The target is mono-ADP-ribosyltransferase C3 from Hathewaya limosa.

Target sequence: PYADSFKEFTNIDEARAWGDKQFAKYKLSSSEKNALTIYTRNAARINGPLRANQGNTNGLPADIRKEVEQIDKSFTKMQTPENIILFRGDDPGYLGPDFENTILNRDGTINKAVFEQVKLRFKGKDRKEYGYISTSLVNGSAFAGRPIITKFKVLDGSKAGYIEPISTFKGQLEVLLPRSSTYTISDMQIAPNNKQIIITALLKR

Starting minibinder sequence: MSLLEEVKELFKDEEEVTVVELKGRVFVFIDSEDGKEYIEKLKEFAEKKGLKIRLRRPVYPSFRDKQKSAEIDK

Structure prediction before any mutation:
């Protein structure tokens, strides 16, 4: 199914129109909207504890658990109606402590020898993200300077929530993916600018 | 006053700083343009108390460059 065609937005107005249409269909409750808006204001408050506790919500402060519960509940209402590409930028810490400080040369270009080791470690492997995954419909300025760019292939019917209309930070065309999602890193390449690694990730349903 | 309460007091007026205790360890998550300054404040606190601090990788979303995190334990 990942070999099929995927919609990739290159026009921000088209992406917004598509996303706003999806949002209008979700019928989120007030509490679900509030939890998502609060998440966008301070995602670290939610994702940090989730990652530190390896996805287990037991033992988290009650207010954080309640917000996680509402965000999770919102995903019963938020799906993509077609195959789409979503974009996310990351810093070198994404690659872990073995590569975090060596993947970039002093001039900001990708160290090619290190990159070959990164490919051996990650390409073809699954990766689990315990927090929610913030992405965008477009490869926009929010990610433009990040050395790691992930293109998520997201299948028709997958849980995915376009939340721009209720986001604290407008203009990002954010699509939120569920916490504890697993994806396969199917490809890794150095971008033509020699300063970015482009990851193709296959989001599991 | 517990370690959790002391760290919360250190950042009591800072809404961009989240302090939680998980499995007996205190974690600090920061989503702020002033993140470097908050980390230095936390290091100074830990040094004065004879505590160990471990800096953790930033907590994403990647839209916001300003996230930092740390763990404190004895």
């Amino acid at each position: 199914p990942y070999a099929d065609s995927f919609k990739e937005f290159t026009n921000i107005d088209e992406a917004r129109a598509w996303g706003d249409k999806q949002f209008a269909k979700y019928k989120l409750s007030s509490s679900e909207k509030n939890a998502l808006t609060i998440y966008t204001r301070n995602a670290a408050r939610i994702n940090g504890p989730l990652r530190a506790n390896q996805g287990n919500t037991n033992g988290l402060p009650a207010d954080i658990r309640k917000e996680v519960e509402q965000i999770d509940k919102s995903f019963t209402k938020m799906q993509t109606p077609e195959n789409i590409i979503l974009f996310r930028g990351d810093d070198p810490g994404y690659l872990g402590p073995d590569f975090e400080n060596t993947i970039l040369n002093r001039d900001g270009t990708i160290n090619k020898a290190v990159f070959e080791q990164v490919k051996l470690r990650f390409k073809g492997k699954d990766r689990k993200e315990y927090g929610y995954i913030s992405t965008s419909l477009v490869n926009g300025s929010a990610f433009a300077g990040r050395p790691i760019i992930t293109k998520f292939k997201v299948l028709d019917g997958s849980k995915a929530g376009y939340i721009e209309p209720i986001s604290t930070f407008k203009g990002q065309l954010e699509v939120l993916l569920p916490r504890s999602s697993t994806y396969t890193i199917s490809d890794m390449q150095i971008a033509p600018n020699n300063k970015q690694i482009i990851i193709t990730a296959l989001l599991k349903r | 006053m517990s370690l959790l309460e002391e760290v919360k007091e250190l950042f009591k007026d800072e809404e961009e700083v989240t302090v939680v205790e998980l499995k007996g360890r205190v974690f600090v998550f920061i989503d702020s343009e002033d993140g470097k300054e908050y980390i230095e404040k936390l290091k100074e606190f830990a040094e004065k108390k004879g505590l160990k601090i471990r800096l953790r990788r930033p907590v994403y979303p990647s839209f916001r460059d300003k996230q930092k995190s740390a763990e404190i334990d004895k």

All structures and outcomes described here are computed predictions, and none has been measured experimentally.

## Variant 1

The binder replacements E16F/V59I/P61T are predicted to strengthen binding, and this variant becomes the baseline. All lie in loops. Where E16 only grazed target N42, F16 rests against target R41 and N42, and I59 gains a contact with target R51. T61 gives up proline's contact with target S134 and just reaches target R88. Added nonpolar surface may help, but the individual effects are not separated here.

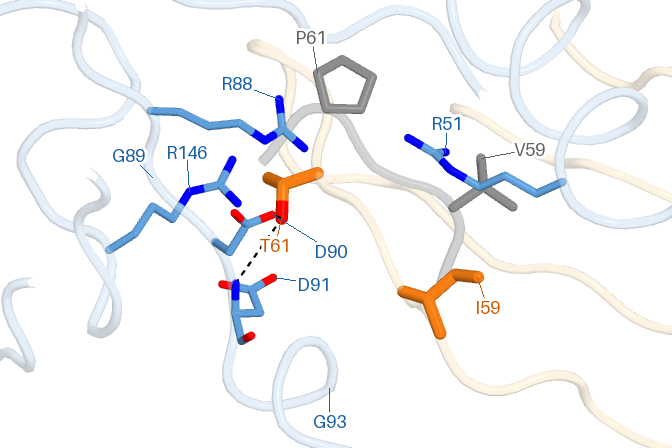
P61T and V59I near target R51 and R88, with the old binder laid onto the new pose, old side chains gray, new ones orange and target residues blue. These views use one predicted model apiece and draw its polar contacts as dashes; the text goes by what most predictions agree on, which may be fewer bonds.

## Variant 2

V20N/E21H/L22F is predicted to bind far worse and is discarded. In the baseline's first strand, V20 touches target P49 and P61, L22 meets target A52, N53 and L60, and E21 skims target G59. The variant cannot be placed reliably, so it is only an inference that polar asparagine or bulky phenylalanine disrupts this largely nonpolar patch.

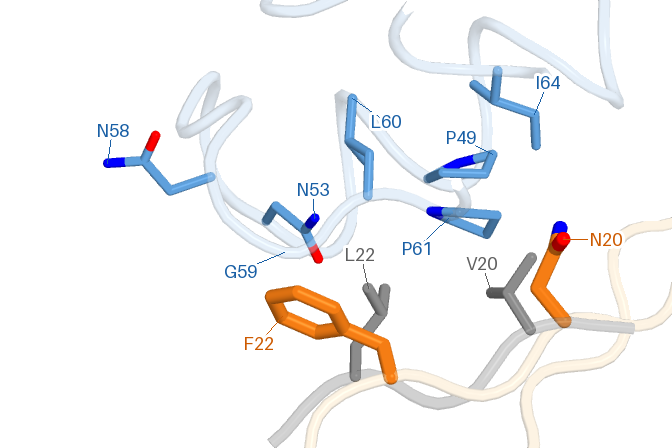
L22F and V20N beside target P49, N53, L60 and P61.

## Variant 3

With F29L/Y60D/T61Q, computed binding goes down sharply, and the baseline stands. Binder F29, on the second strand, covered target G48 and P49, while Y60 and T61 lightly touched the area around target R88. Removing the aromatic rings may cost contact surface, but no dependable pose emerges to confirm this.

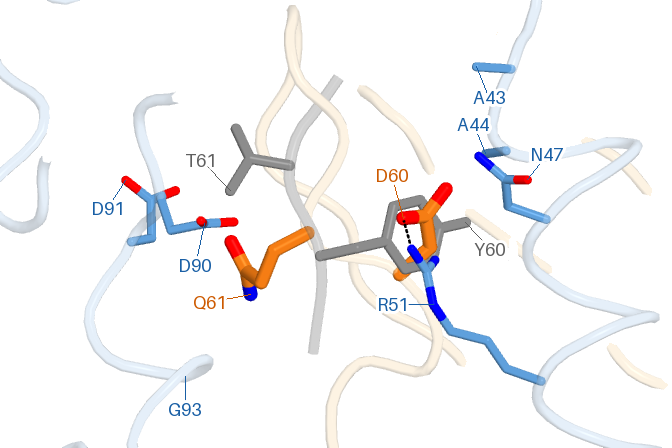
T61Q and Y60D with target N47, R51 and D90.

## Variant 4

V20E/D31Y/T61H is predicted to diminish binding greatly and is dropped. It puts a charge where binder V20 met target P49 and P61, and rings where D31 met target A44 and T61 approached target R88. A buried charge or crowding could be responsible, although the pose is too uncertain to tell.

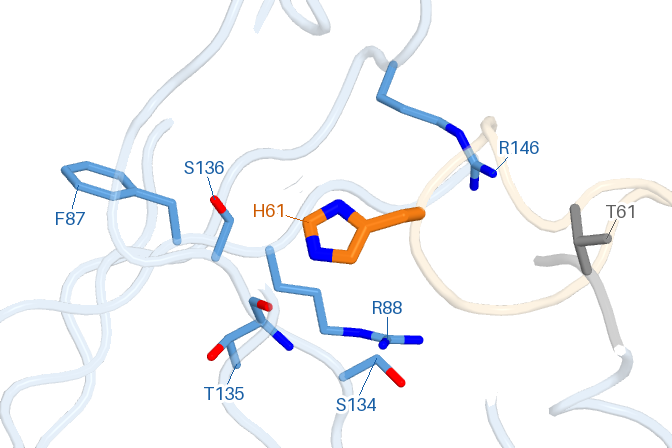
T61H near target R88, S134 and R146, with the old binder laid onto the new pose.

## Variant 5

F63L leaves predicted binding about the same, so F63 stays. Leucine keeps this loop position's contacts with target T135, F143, Q172 and E174 and adds target S134. An aromatic ring therefore seems dispensable when another sizeable hydrophobic side chain takes its place.

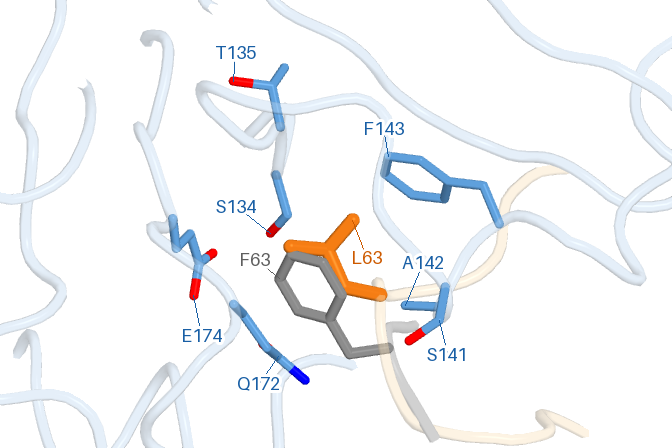
F63L among target T135, F143, Q172 and E174.

## Variant 6

T61S is predicted to bind about as well as the baseline and is not adopted. Threonine only brushed target R88, whereas serine hydrogen-bonds to target R146 and the target's G89 backbone, and its own backbone bonds to target R88 and D90. Such bonds may merely repay the cost of displacing water.

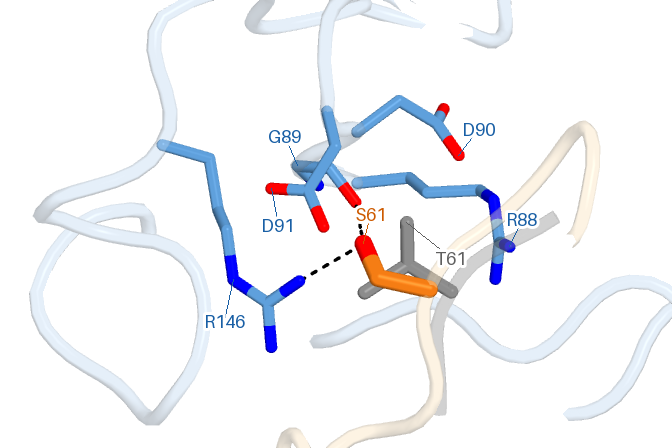
T61S beside target R88, G89, D90 and R146.

## Variant 7

K23V is predicted to weaken binding, so lysine remains. Either residue in this binder loop scarcely reaches target N53. However, the neighbouring L22 leaves target A52 and N53 for target P49. That shift is an incomplete explanation at most, and the contacts give no clear cause.

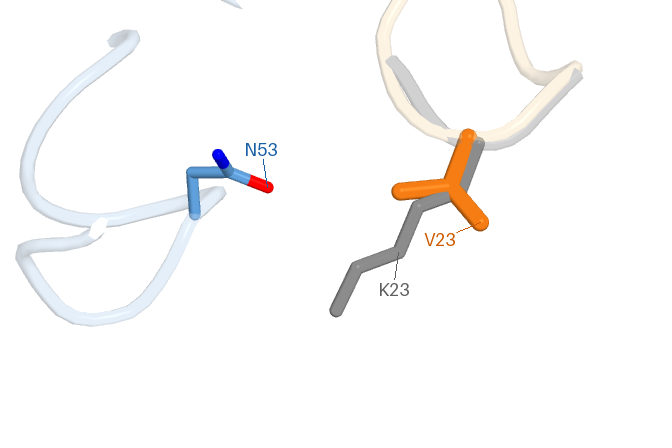
K23V next to target N53.

## Variant 8

Computed binding holds steady with S62Q, and the baseline is kept. Serine hardly met target R146, while the longer glutamine reaches target S134, T135 and F143 and hydrogen-bonds to the T135 backbone. Binder L22 again loses target A52 and N53, so gains and losses may cancel.

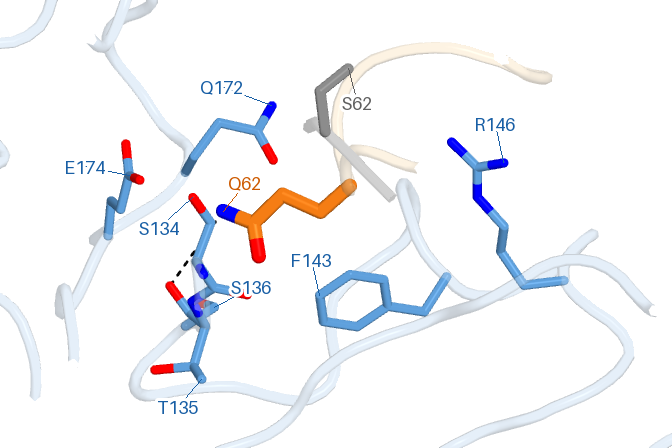
S62Q near target S134, T135 and F143, with the old binder laid onto the new pose.

## Variant 9

F27Y/D31E/R57Q is predicted to bind slightly more tightly and becomes the baseline. Y27 preserves the ring's contact with target A52. E31 still touches target A44, adds target N42 and hydrogen-bonds to the target backbone at A43 and A44, plausibly because exposed amides at a helix's start suit a carboxylate. Q57 trades target P97 for G93 while staying against target E100. No single replacement can claim the gain.

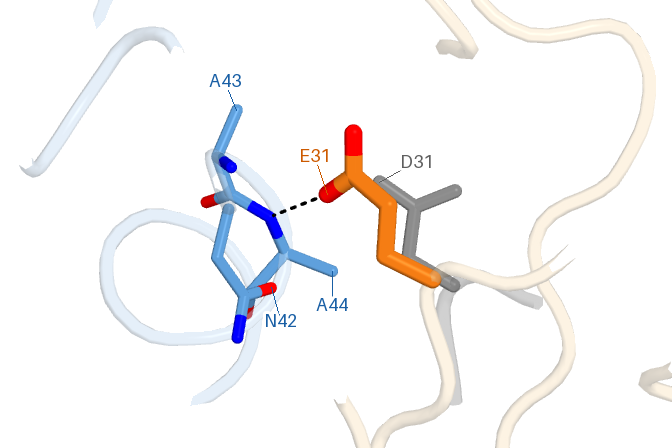
D31E with target N42, A43 and A44.

## Variant 10

E31D/P58L/F63I makes little difference to predicted binding and is set aside. D31 reproduces glutamate's contacts, so those backbone bonds do not require the longer acid. L58 skims target A44 and D91, where proline had no lasting contact. I63 keeps target Q172 but exchanges target S134 and E174 for F169.

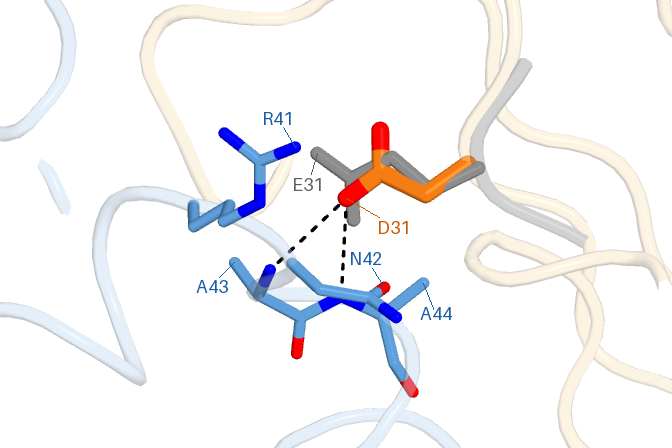
E31D with target R41, N42, A43 and A44.

## Variant 11

K68Y is predicted to boost binding and is carried forward. Neither lysine nor tyrosine at this position in the binder's third strand touches the target consistently, so the contacts do not explain the improvement.

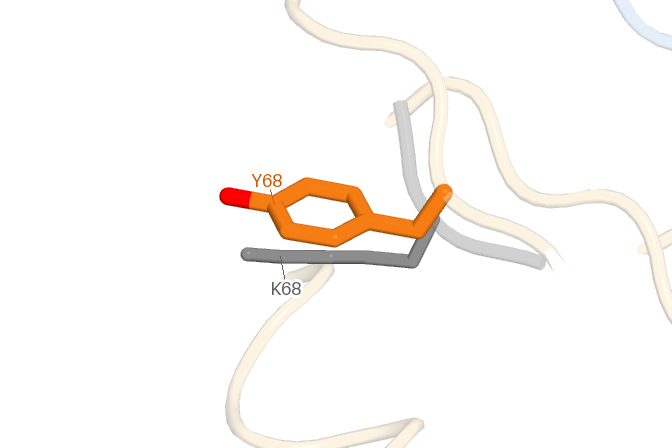
K68Y, with no target residue close enough to draw.

## Variant 12

I30V/Y60I/F63L is predicted to bind more weakly, leaving the baseline in place. V30 loses a faint contact with target A44, and L63 retains phenylalanine's partners. Y60 lay against target R51, D90 and Y94, whereas I60 sits by target D90, D91 and R146, with a backbone bond to target R88. Since F63L alone was neutral earlier, the lost tyrosine is a plausible cause, though I30V may contribute.

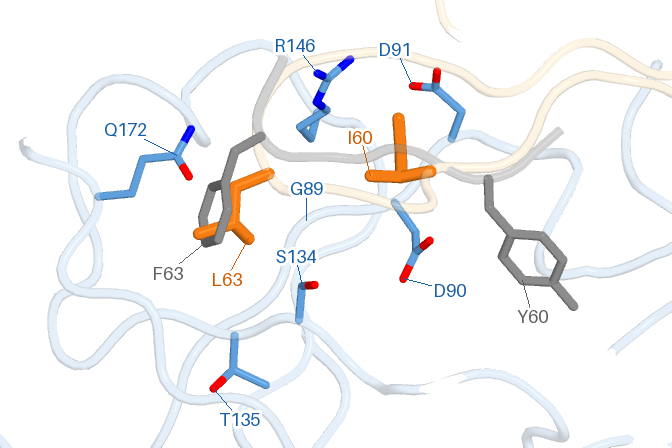
F63L and Y60I near target D90, D91, S134 and Q172.

## Variant 13

With F63I alone, computed binding is essentially unchanged, and F63 is retained. Isoleucine leaves target S134 through S136, F143 and E174, settling against target A142, F169 and Q172 with a backbone bond to target R146. This region apparently accommodates a hydrophobic side chain in more than one way.

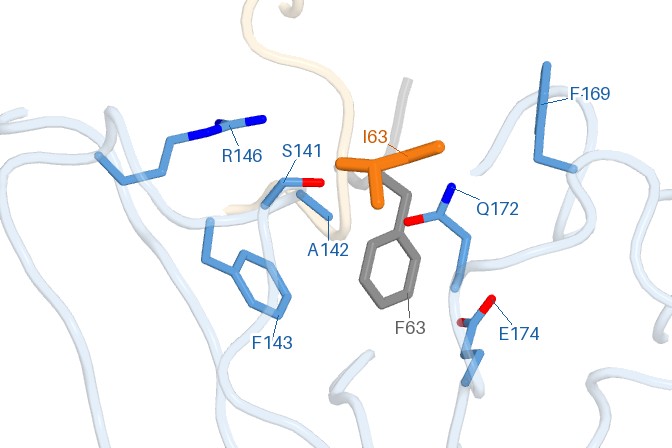
F63I among target A142, R146, F169 and Q172.

## Variant 14

L22T/I59H/F63R is predicted to bind worse and is rejected. T22 loses target L60 but hydrogen-bonds to target N53. H59 replaces glancing contacts with closer ones, including bonds to target G93 and R127. R63 leaves the target's S134 strand and bonds to target S141 and Q172. The new polar bonds may not compensate for the hydrophobic side chains removed.

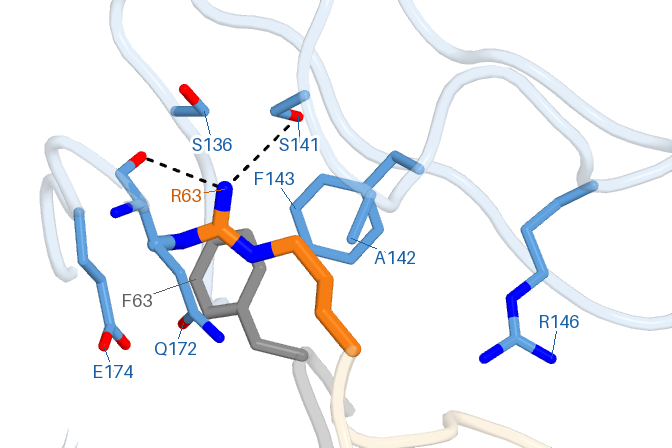
F63R near target S141, A142, F143 and Q172.

## Variant 15

Computed binding goes down with F29Y/P58N/F63Q, so the baseline holds. Y29 keeps the ring's contacts and bonds to the target's G48 backbone, while N58 loses light contact with target G93 and Y94. Q63 bonds to target E174 but leaves target F143, and binder R64 loses target F169. Polarity at binder position 63 is again a possible cause, though it is not isolated.

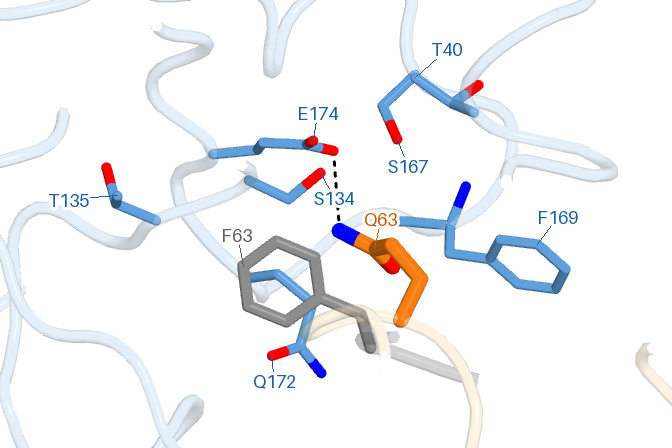
F63Q beside target F169, Q172 and E174.

## Variant 16

F16W/Y60H/T61N is predicted to weaken binding slightly and is not kept. W16 meets target R41 and N42, as phenylalanine did. H60 abandons target R51, D90 and Y94 for target D91 and R146, formerly T61's partners, while N61 moves toward target A43, A44 and N47. New hydrogen bonds may partly offset this loop rearrangement.

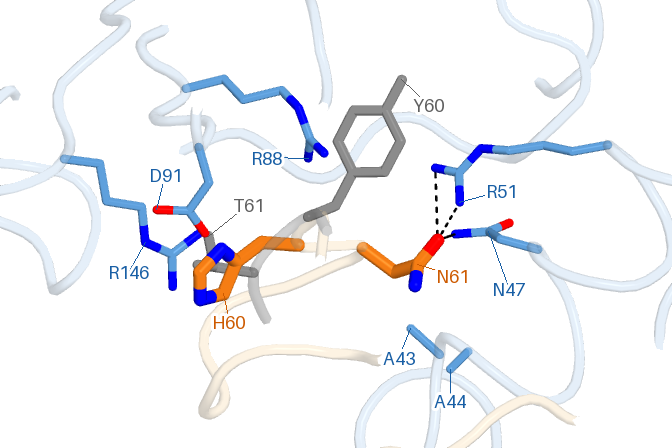
T61N and Y60H near target N47, R51, D91 and R146, with the old binder laid onto the new pose.

## Variant 17

On its own, T61N is predicted to diminish binding, so threonine stays. Asparagine leaves target D91 and R146 to touch target A43 and hydrogen-bond to target S134, and binder F63 loses target T135. A short hydroxyl side chain may seat this loop better than an amide.

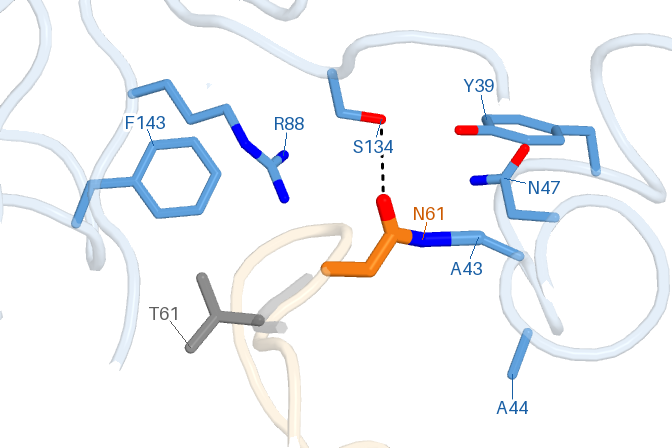
T61N with target A43, R88 and S134.

## Variant 18

T61P, which restores the starting residue, is predicted to bind more weakly and is discarded. Proline keeps target R146, trades target D91 for D90 and makes a backbone bond to target R88. Binder D65 also comes close to the like-charged target D91. This repulsion, or proline's rigidity and lack of a hydroxyl, could explain the loss.

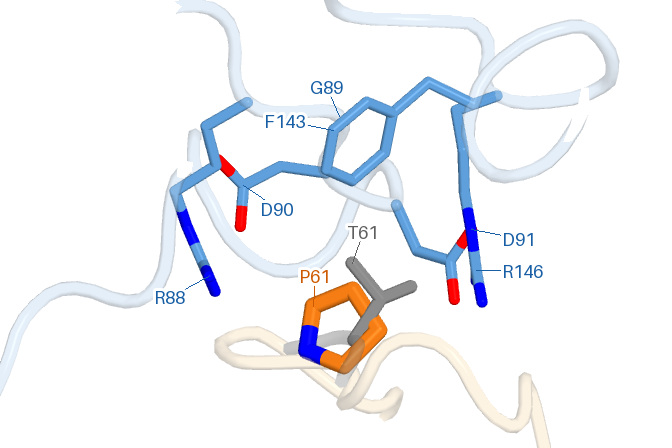
T61P beside target R88, D90, D91 and R146.

## The final design

The best design is variant 11, which carries E16F/F27Y/D31E/R57Q/V59I/P61T/K68Y and is predicted to bind far more tightly than the start, with a confidently modelled interface.

Final sequence: MSLLEEVKELFKDEEFVTVVELKGRVYVFIESEDGKEYIEKLKEFAEKKGLKIRLRQPIYTSFRDKQYSAEIDK

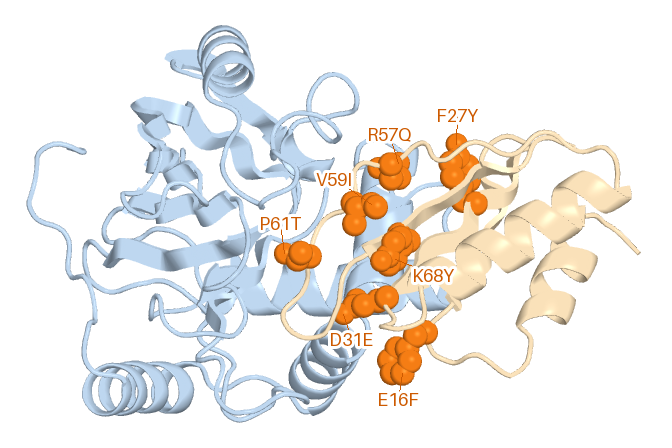
The whole final complex, with the target pale blue, the binder pale orange and side chains that differ from the start as orange spheres.

The predictions favor binder strands that lay nonpolar side chains, V20, L22 and F29, together with a ring at 27, over target G48, P49, A52, L60 and P61. Nearby, the preferred design sets an aromatic residue at binder position 16 against target R41 and N42, and an acid at binder position 31 against the target's A43 and A44 backbone. These preferences come from combined replacements and remain tentative.

In the binder's loop, the predictions favor tyrosine at 60, threonine or serine at 61, and a sizeable hydrophobic residue at 63, where phenylalanine, leucine and isoleucine perform similarly near target Q172. Tyrosine at binder position 68 helps for reasons the contacts do not reveal.

The clearest binder replacements to avoid are K23V, T61N and T61P. Combinations that put polar residues at binder positions 20, 22 or 63, or remove Y60, also lower predicted binding, and extra hydrogen bonds alone are no dependable route to raising it.